Researcher: The target is a heavy-metal-associated domain-containing protein: MTEQLPVVQTYAVTGMTCEHCVRAVTEELSALPGVEEVRIDLAGGTATVTSDAPLAVESVRAAVDEAGYELVGGGA

The starting antibody Fv is: VH: QITLKESGPTLVKPTQTLTLTCTFSGFSISTIGVVVSWIRQPPGKALEWLALIAWNDYNQNNPSLKSRLTVTKDTSKNQVVLTMTNMDPVDTATYYCARRDDDTEFEYWGQGTLVTVSS VL: DIQMTQSPSSLSTSVGDRVTITCRASQGRPFGLAWYQQKPGKAPKLLIYEATKLLSGVASRFSGSGSGTDFTFTISSLQPEDVATYFCQQDYKNQWTFGQGTKLEIK

Predicted complex (target, then binder):
């Protein structure tokens, strides 16, 4: 098994307008398997996810959609 | 002290355009996290959310009405303006503006203004 | 889209009684929902947010519980000033849906 450095990916999320949105997106993304950290930049409209392996973009999209918001782009 | 107040016509004829102004104090619409919504309530019926406008210019209208609704803001006047086209008697309702609090939900509401749509 | 169904649509009971109102959402959302009180001619007043959290300044006889799609609002001991209509509310993709309301009266 390879030793993995954490993977950091940043996603654009539309519709986040307040700290309530930030908490909702953070909770859903943090529940994904392998996610270690979620940072939301409300002013910039982005979510940065640190995980032990690359996340499937459709898993991230489903989590953001479950929070009530919309993933615009893929990971960087 | 946060306050909001709706103003505009109370009687509108069918097909006319309604313009309502929400004037607020105690906060600025330019502050990160601030969202102001328009919500209406037909007499004796459920509340219906109409539209929002946020500090970052994000705007969302209720999809069932979206082509009829326009929301704008004027930060210097502490105002948010709703425009709703092609009014019909079924649009008779009390119209509220409300601010979503950063940590909660709609904690701050205007007193509401009844708009009657009839010939 | 989220649909909210409240039960009952109206309720008449006595001062001091326990009141229970339920709200069922067509879909579950993070953080549950909110409960509002509305008296005639007045704007709604937020009581409970995130299903269980009481807003500061709201009487402790009010409470909320539930998760997923099923939520309960309770008044532990009804007071005369609690006569009002009560609404639940959720949001999804910056759209808000309100329950149809439960009109609470005293016998």
């Amino acid at each position: 098994m390879t030793e993995q450095l954490p993977v950091v990916q940043t996603y654009a999320v539309t519709g986040m307008t307040c700290e309530h949105c930030v908490r909702a997106v953070t909770e859903e993304l943090s529940a994904l398997p392998g996610v270690e950290e979620v940072r939301i930049d409300l002013a910039g409209g982005t979510a940065t996810v640190t995980s032990d392996a690359p996340l499937a973009v459709e898993s991230v999209r489903a989590a953001v959609d479950e929070a009530g918001y919309e993933l615009v782009g893929g990971g960087a | 002290q946060i306050t909001l107040k709706e103003s505009g016509p109370t009687l509108v004829k069918p097909t006319q355009t309604l313009t309502l102004t929400c004037t607020f104090s105690g906060f600025s619409i330019s502050t990160i996290g601030v969202v102001v919504s328009w919500i209406r309530q037909p007499p004796g019926k459920a509340l219906e959310w109409l539209a929002l406008i946020a500090w970052n210019d994000y705007n969302q209208n209720n999809p069932s009405l979206k082509s009829r609704l326009t929301v704008t803001k004027d930060t210097s006047k502490n105002q948010v303006v709703l425009t709703m086209t092609n009014m019909d008697p079924v649009d008779t309702a009390t119209y509220y503006c409300a601010r979503r609090d950063d940590d909660t939900e709609f904690e701050y509401w205007g007193q509401g203004t009844l708009v009657t749509v009839s010939s | 889209d989220i649909q909210m169904t409240q039960s009952p649509s109206s309720l008449s009971t006595s001062v001091g009684d326990r009141v229970t109102i339920t709200c069922r959402a067509s879909q579950g959302r993070p953080f549950g929902l909110a409960w509002y009180q509305q008296k005639p001619g007045k704007a709604p007043k937020l009581l409970i947010y995130e299903a269980t959290k009481l807003l500061s300044g709201v009487a402790s006889r009010f409470s909320g519980s539930g998760s997923g799609t099923d939520f309960t609002f309770t008044i532990s001991s009804l007071q005369p000033e609690d006569v009002a209509t009560y609404f639940c509310q959720q949001d999804y993709k910056n759209q808000w849906t309100f329950g149809q309301g439960t009109k609470l009266e005293i016998k």

Modeller: All structures and binding changes here are computed predictions, unconfirmed by measurement.

Researcher: Numbering each chain sequentially, if we swap in VH Asp102Tyr/VL Phe31Tyr/VL Tyr92Val, does the binder hold on any differently?

Modeller: Not really; predicted binding is about the same, so the start remains the baseline. In CDR-H3, VH Tyr102 removes a negative charge beside target Glu19 and lies against target Cys18, Glu19 and Leu42, but loses a backbone hydrogen bond to target His20. VL Tyr31 moves from target Ala24 and Glu27 toward His20, while VL Val92 gives up a hydrogen bond to target Asp65. Gains and losses may cancel.

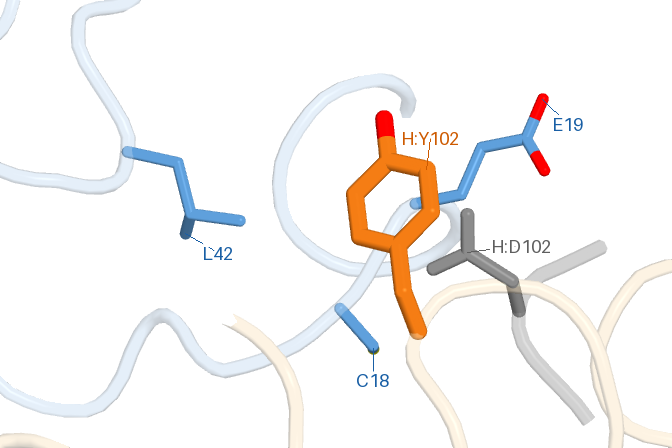
VH Asp102Tyr, with the old side chain gray, the new one orange, and target Cys18, Glu19 and Leu42 blue. Dashes in these pictures mark polar contacts in a single prediction; the description keeps to bonds found in a majority of the models.

Researcher: Is VH Val34Thr/VH Glu105Asp/VL Lys53Thr likely to hurt the interaction?

Modeller: No, it is predicted to help, and this variant becomes the baseline. VL Thr53, in CDR-L2, removes a positive charge near target Arg23, plausibly easing repulsion. The two VH positions have little contact before or after. Nearby, CDR-H3 trades its earlier hydrogen bonds for new ones from the backbone of VH Asp101 to target His20 and of VH Asp102 to target His20 and Arg23. No single change can take the credit.

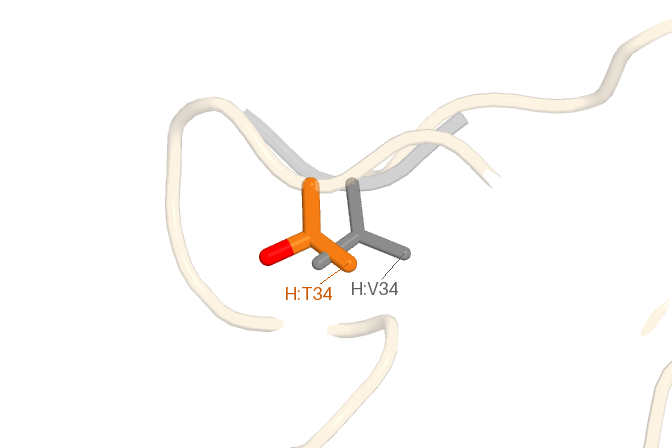
VH Val34Thr, with no target residue near enough to draw.

Researcher: With VH Trp55Tyr/VH Arg100His/VL Lys93His, would the binder hold more firmly?

Modeller: No, far less firmly, by prediction. In the baseline, VH Trp55 of CDR-H2 hydrogen-bonds to the backbone of target Thr17 and covers target Leu42 and Ala43. VH Arg100 rests on target His20, and VL Lys93 on target Gly68. The variant cannot be placed reliably, so it is only an inference that the replacements fail to reproduce these contacts.

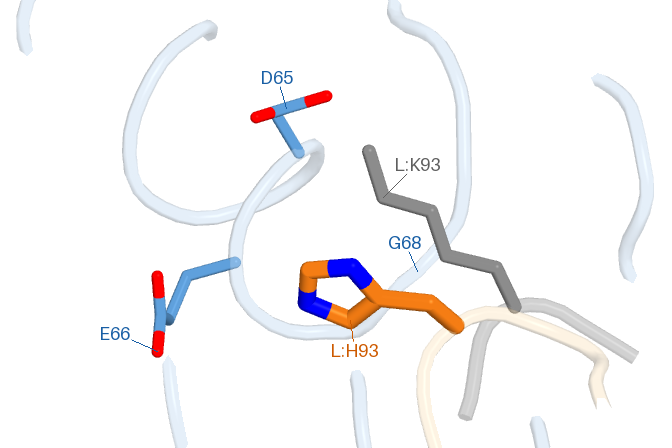
VL Lys93His laid onto the baseline's pose, with target Asp65, Glu66 and Gly68.

Researcher: Is VH Gly33Phe/VL Lys93His favourable or unfavourable for binding?

Modeller: Strongly unfavourable, as modelled. VH Gly33 in CDR-H1 only grazes the target, whereas phenylalanine presses against target Cys18, Glu19 and Leu42. VL His93 adds a hydrogen bond to the backbone of target Gly68. However, the binder shifts: VH Ile32 leaves target Leu42, and target His20 loses its packing with VH Arg100 and its bond to VH Asp101. Making room for the phenyl ring may cost more than the new contacts return.

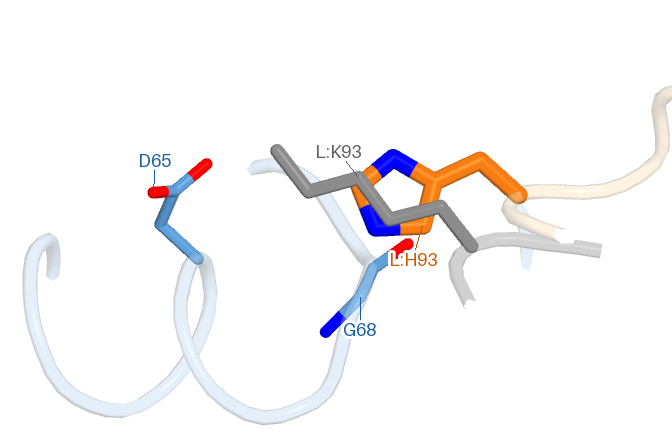
VL Lys93His with target Asp65 and Gly68.

Researcher: Does binding get worse or better with VH Tyr58Val/VL Phe31Tyr?

Modeller: Better, the prediction says, and both changes join the baseline. In CDR-L1, VL Phe31 rested on target Ala24 alone. Tyrosine also reaches target Glu27, Glu28 and Ala67, and hydrogen-bonds to Glu28 and the Glu66 backbone. A ring tipped with a hydroxyl seems to suit this mix of alanines and acids, although it did not form these bonds in the first variant, so context matters. VH Val58 keeps the old contacts with target Gly15 and Thr17, and neighbouring VH Asn56 gains a bond to the backbone of target Met16.

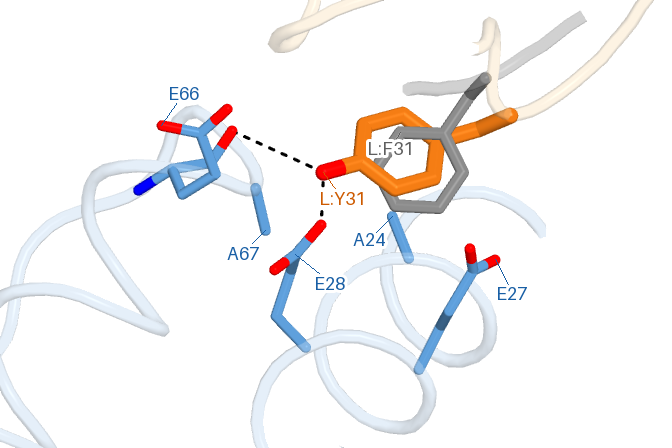
VL Phe31Tyr with target Ala24, Glu27, Glu28, Glu66 and Ala67.

Researcher: If we swap in VH Arg100Thr/VL Tyr31Arg/VL Asp91Asn, does the hold change?

Modeller: Yes, the predicted hold is much weaker. VH Arg100 in CDR-H3 both lies against and hydrogen-bonds to target His20, which the short threonine hardly reaches. The loop's backbone bonds to target His20 and Arg23 also go. VL Arg31 forms salt bridges with target Glu27 and Glu28 but loses much of the tyrosine's packing. VL residue 91 only brushes target His20 either way.

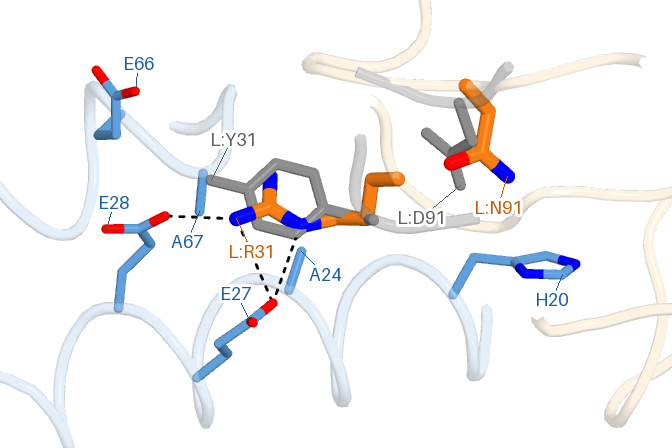
VL Tyr31Arg/VL Asp91Asn with target His20, Ala24, Glu27, Glu28, Glu66 and Ala67.

Researcher: Is VH Arg100Met/VL Tyr31Phe/VL Thr53Lys likely to hurt?

Modeller: Yes, it is expected to hurt badly. VH Met100 still leans on target His20 but lacks arginine's hydrogen-bond donors, and the adjacent backbone bonds to that histidine disappear. VL Phe31, with no hydroxyl, retains only target Ala24. VL Lys53, like the threonine, makes no lasting contact, so the lost hydrogen bonds and packing are the likelier explanation.

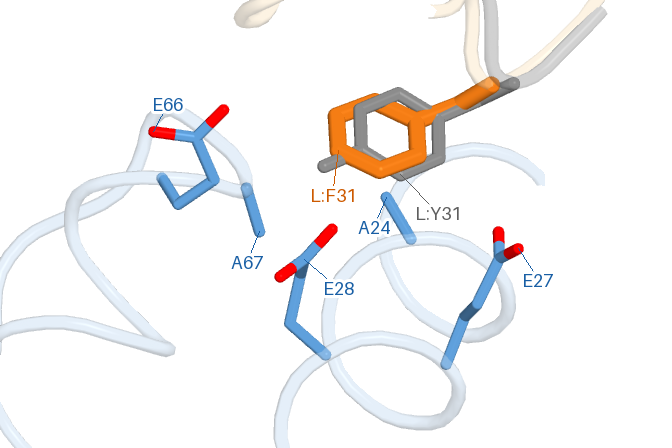
VL Tyr31Phe with target Ala24, Glu27, Glu28, Glu66 and Ala67.

Researcher: Would VH Gly33Tyr/VH Trp55Leu/VL Asn94Arg give a firmer hold?

Modeller: No, the computed hold is far less firm. There is no dependable structure from which to read new contacts. Leucine lacks the ring NH with which VH Trp55 can bond to the target Thr17 backbone, and a large ring again replaces VH Gly33. In CDR-L3, VL Asn94 fits against target Gly68 and hydrogen-bonds to target Tyr69, where arginine may be too long.

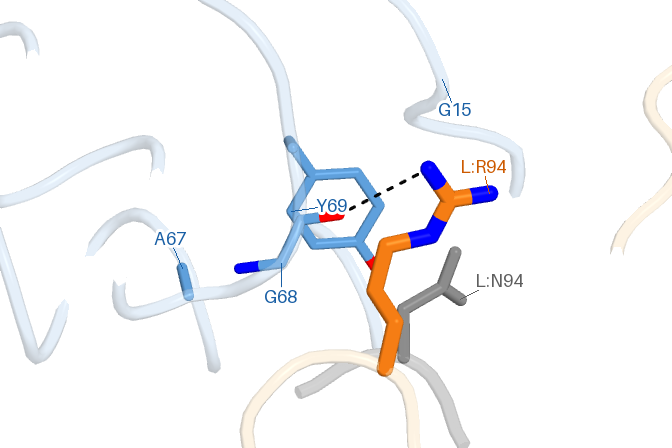
VL Asn94Arg with target Gly15, Ala67, Gly68 and Tyr69.

Researcher: Is VH Arg100Met/VL Lys93Arg favourable or unfavourable?

Modeller: Very unfavourable, by prediction. VL Arg93 preserves lysine's salt bridge with target Glu66 and adds a bond to its backbone, so suspicion falls on VH Met100. It touches target His20 without the hydrogen bond, and VH Asp101 and Asp102 lose their backbone bonds to that residue too. The arginine it replaces may help hold CDR-H3 in position.

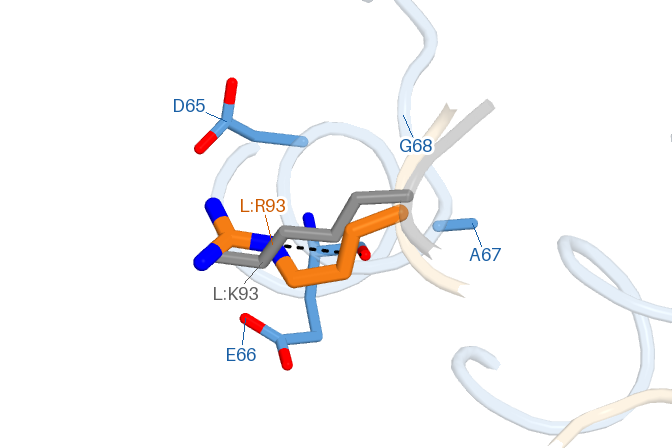
VL Lys93Arg with target Asp65, Glu66, Ala67 and Gly68.

Researcher: Is binding worse or better with VH Asn56Asp/VL Tyr31Arg?

Modeller: Worse, as predicted here. VH Asp56 loses the bond to the target Met16 backbone, perhaps because aspartate's side chain cannot donate a hydrogen as asparagine's can. VL Arg31 again pairs with target Glu27 and Glu28 while letting go of target Ala67 and the Glu66 backbone. Matching the patch's charge appears not to make up for these losses.

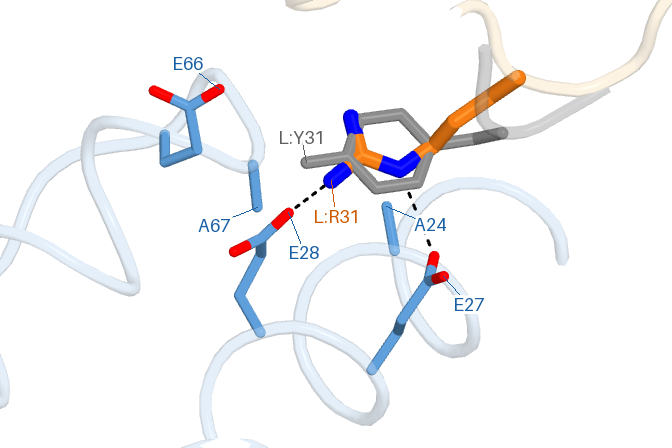
VL Tyr31Arg with target Ala24, Glu27, Glu28, Glu66 and Ala67.

Researcher: If we put in VH Asp102Ser/VL Tyr31Phe, does the binder hold differently?

Modeller: Yes, its modelled hold weakens. VL Phe31 stays against target Ala24, Glu27 and Glu28 but loses the hydrogen bonds to target Glu28 and Glu66. VH Ser102 keeps its contact with target Glu19 and its backbone bond to target Arg23, but not the one to target His20. Either change could be responsible.

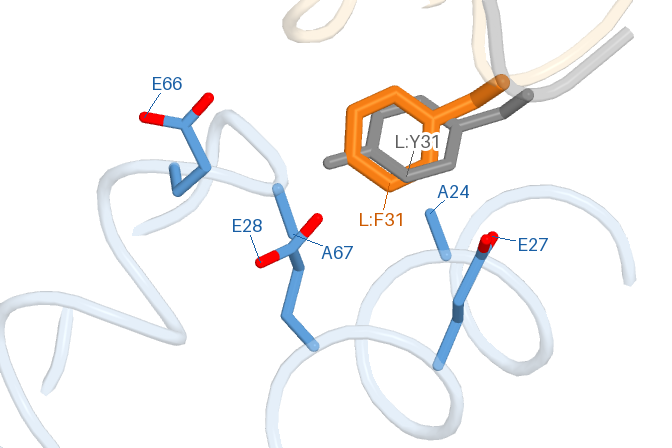
VL Tyr31Phe with target Ala24, Glu27, Glu28, Glu66 and Ala67.

Researcher: Is VH Ala54Gln/VH Val58Tyr likely to harm the interaction?

Modeller: Yes, severe harm is predicted. Both CDR-H2 residues sit against target Thr17 in the baseline, and the variant's placement is too uncertain to give new contacts. Earlier designs accommodate VH Tyr58, which suggests that the trouble is glutamine crowding a space suited to alanine.

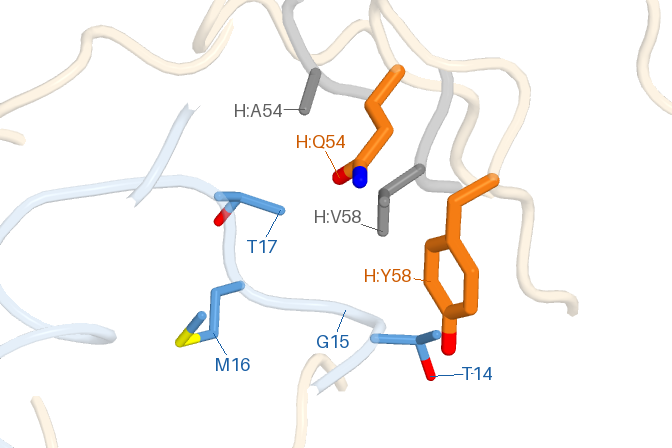
VH Ala54Gln/VH Val58Tyr with target Thr14, Gly15, Met16 and Thr17.

Researcher: With VH Val35Trp/VL Tyr31Val, would the hold be firmer?

Modeller: No, it is expected to be far looser, and no trustworthy arrangement emerges. VH Val35 in CDR-H1 also lies against target Thr17, where tryptophan may not fit. VL Val31 could have the opposite problem, lacking both the reach and the hydroxyl with which tyrosine spans target Glu28 and Glu66.

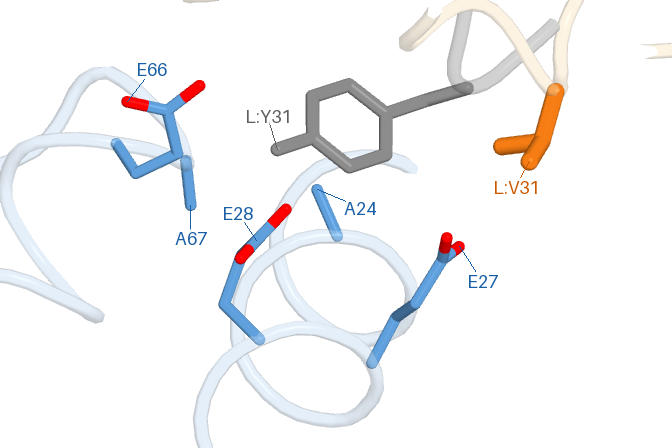
VL Tyr31Val laid onto the baseline's pose, with target Ala24, Glu27, Glu28, Glu66 and Ala67.

Researcher: Is VH Ile32Val/VH Thr104Val/VL Trp96Pro favourable or unfavourable?

Modeller: Highly unfavourable in the prediction, though the direct contacts hardly explain it. VH Val32 still covers target Leu42 and Ala43, VH Val104 loses only a faint touch on target His20, and VL residue 96 has no stable contact either way. Proline in place of a large tryptophan may disturb support for the loops, which would fit the loss of CDR-H3's backbone bonds to target His20 and Arg23.

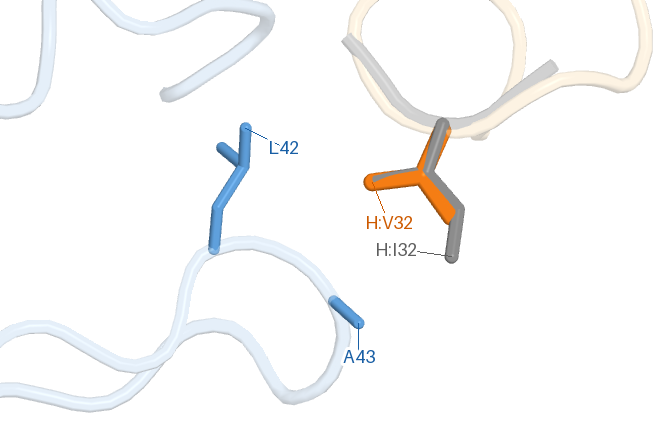
VH Ile32Val with target Leu42 and Ala43.

Researcher: Does VH Arg100Met/VH Asp103Thr/VL Tyr31Gln make binding worse or better?

Modeller: Much worse, as computed. VH Met100 loses target His20 and merely skims target Cys18, while the loop's backbone bonds to His20 vanish again. VH residue 103 is marginal before and after. VL Gln31 is polar but keeps only target Ala24, suggesting that a flexible amide cannot stand in for a hydroxyl on a rigid ring.

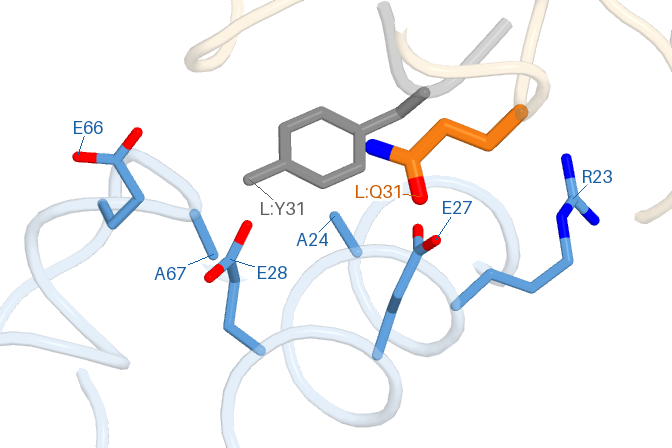
VL Tyr31Gln with target Arg23, Ala24, Glu27, Glu28, Glu66 and Ala67.

Researcher: If we swap in VH Val35Trp/VL Glu50Lys, is the hold any different?

Modeller: Yes, it is predicted to fall sharply, and the new contacts cannot be assigned with confidence. Tryptophan again puts bulk where VH Val35 meets target Thr17. VL Glu50 has no persistent contact in the baseline but pairs with target Arg23 in several other designs, so lysine there might be repelled.

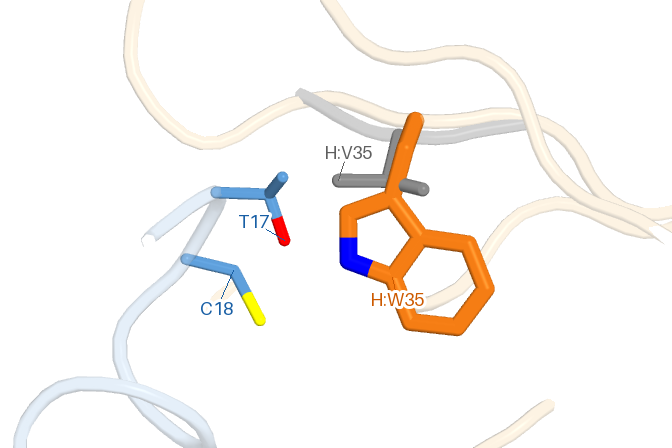
VH Val35Trp with target Thr17 and Cys18.

Researcher: Is VH Thr34Asn/VL Lys93Leu likely to hurt?

Modeller: Yes, a large loss is predicted. Uncharged VL Leu93 cannot keep the salt bridge to target Glu66 and only grazes that region. VH Asn34 loses a slight touch on target Thr17, and its neighbours loosen as well: VH Val35 leaves target Thr17 and VH Ile32 leaves target Ala43. Both changes may contribute.

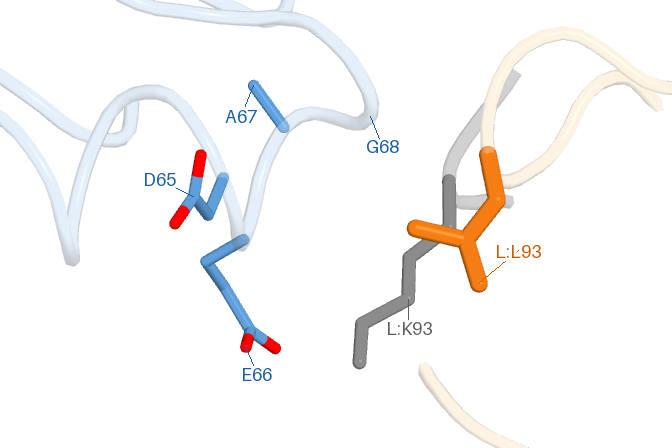
VL Lys93Leu with target Asp65, Glu66, Ala67 and Gly68.

Researcher: Which design is best overall?

Modeller: The baseline carrying VH Val34Thr/VH Tyr58Val/VH Glu105Asp/VL Phe31Tyr/VL Lys53Thr. It is predicted to bind far better than the start, with moderate confidence in its interface. Its sequence is: VH: QITLKESGPTLVKPTQTLTLTCTFSGFSISTIGTVVSWIRQPPGKALEWLALIAWNDVNQNNPSLKSRLTVTKDTSKNQVVLTMTNMDPVDTATYYCARRDDDTDFEYWGQGTLVTVSS VL: DIQMTQSPSSLSTSVGDRVTITCRASQGRPYGLAWYQQKPGKAPKLLIYEATTLLSGVASRFSGSGSGTDFTFTISSLQPEDVATYFCQQDYKNQWTFGQGTKLEIK

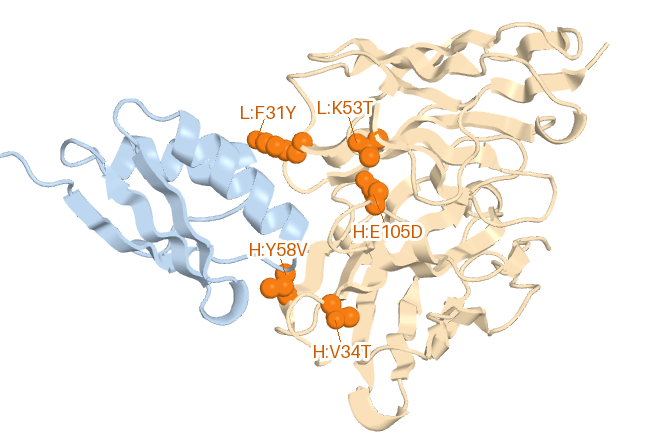
The final complex, with the target pale blue, the binder pale orange and side chains that differ from the start as orange spheres.

Researcher: What does this target want from a binder?

Modeller: The changes come in groups, so each position's role is inferred. Along the target's helices, the predictions favour tyrosine at VL 31, packing between target Ala24 and Ala67 and bonding to target Glu28 and Glu66. They favour arginine at VH 100, engaging target His20 alongside the CDR-H3 backbone. In CDR-L3, a positive side chain at VL 93 pairs with target Glu66, flanked by hydrogen bonds from VL Tyr92 and Asn94.

Around target Thr17, they favour compact residues at VH 33, 35 and 54, with valine sufficient at VH 58. VH Trp55 and Asn56 bond to the target's backbone, while VH Ile32 and Trp55 cover the hydrophobic target Leu42 and Ala43.

The predictions disfavour added bulk near target Thr17, proline at VL 96 and, more tentatively, lysine near target Arg23. They also disfavour gaining salt bridges at the expense of the tyrosine's fit or the hydrogen bonds around target His20.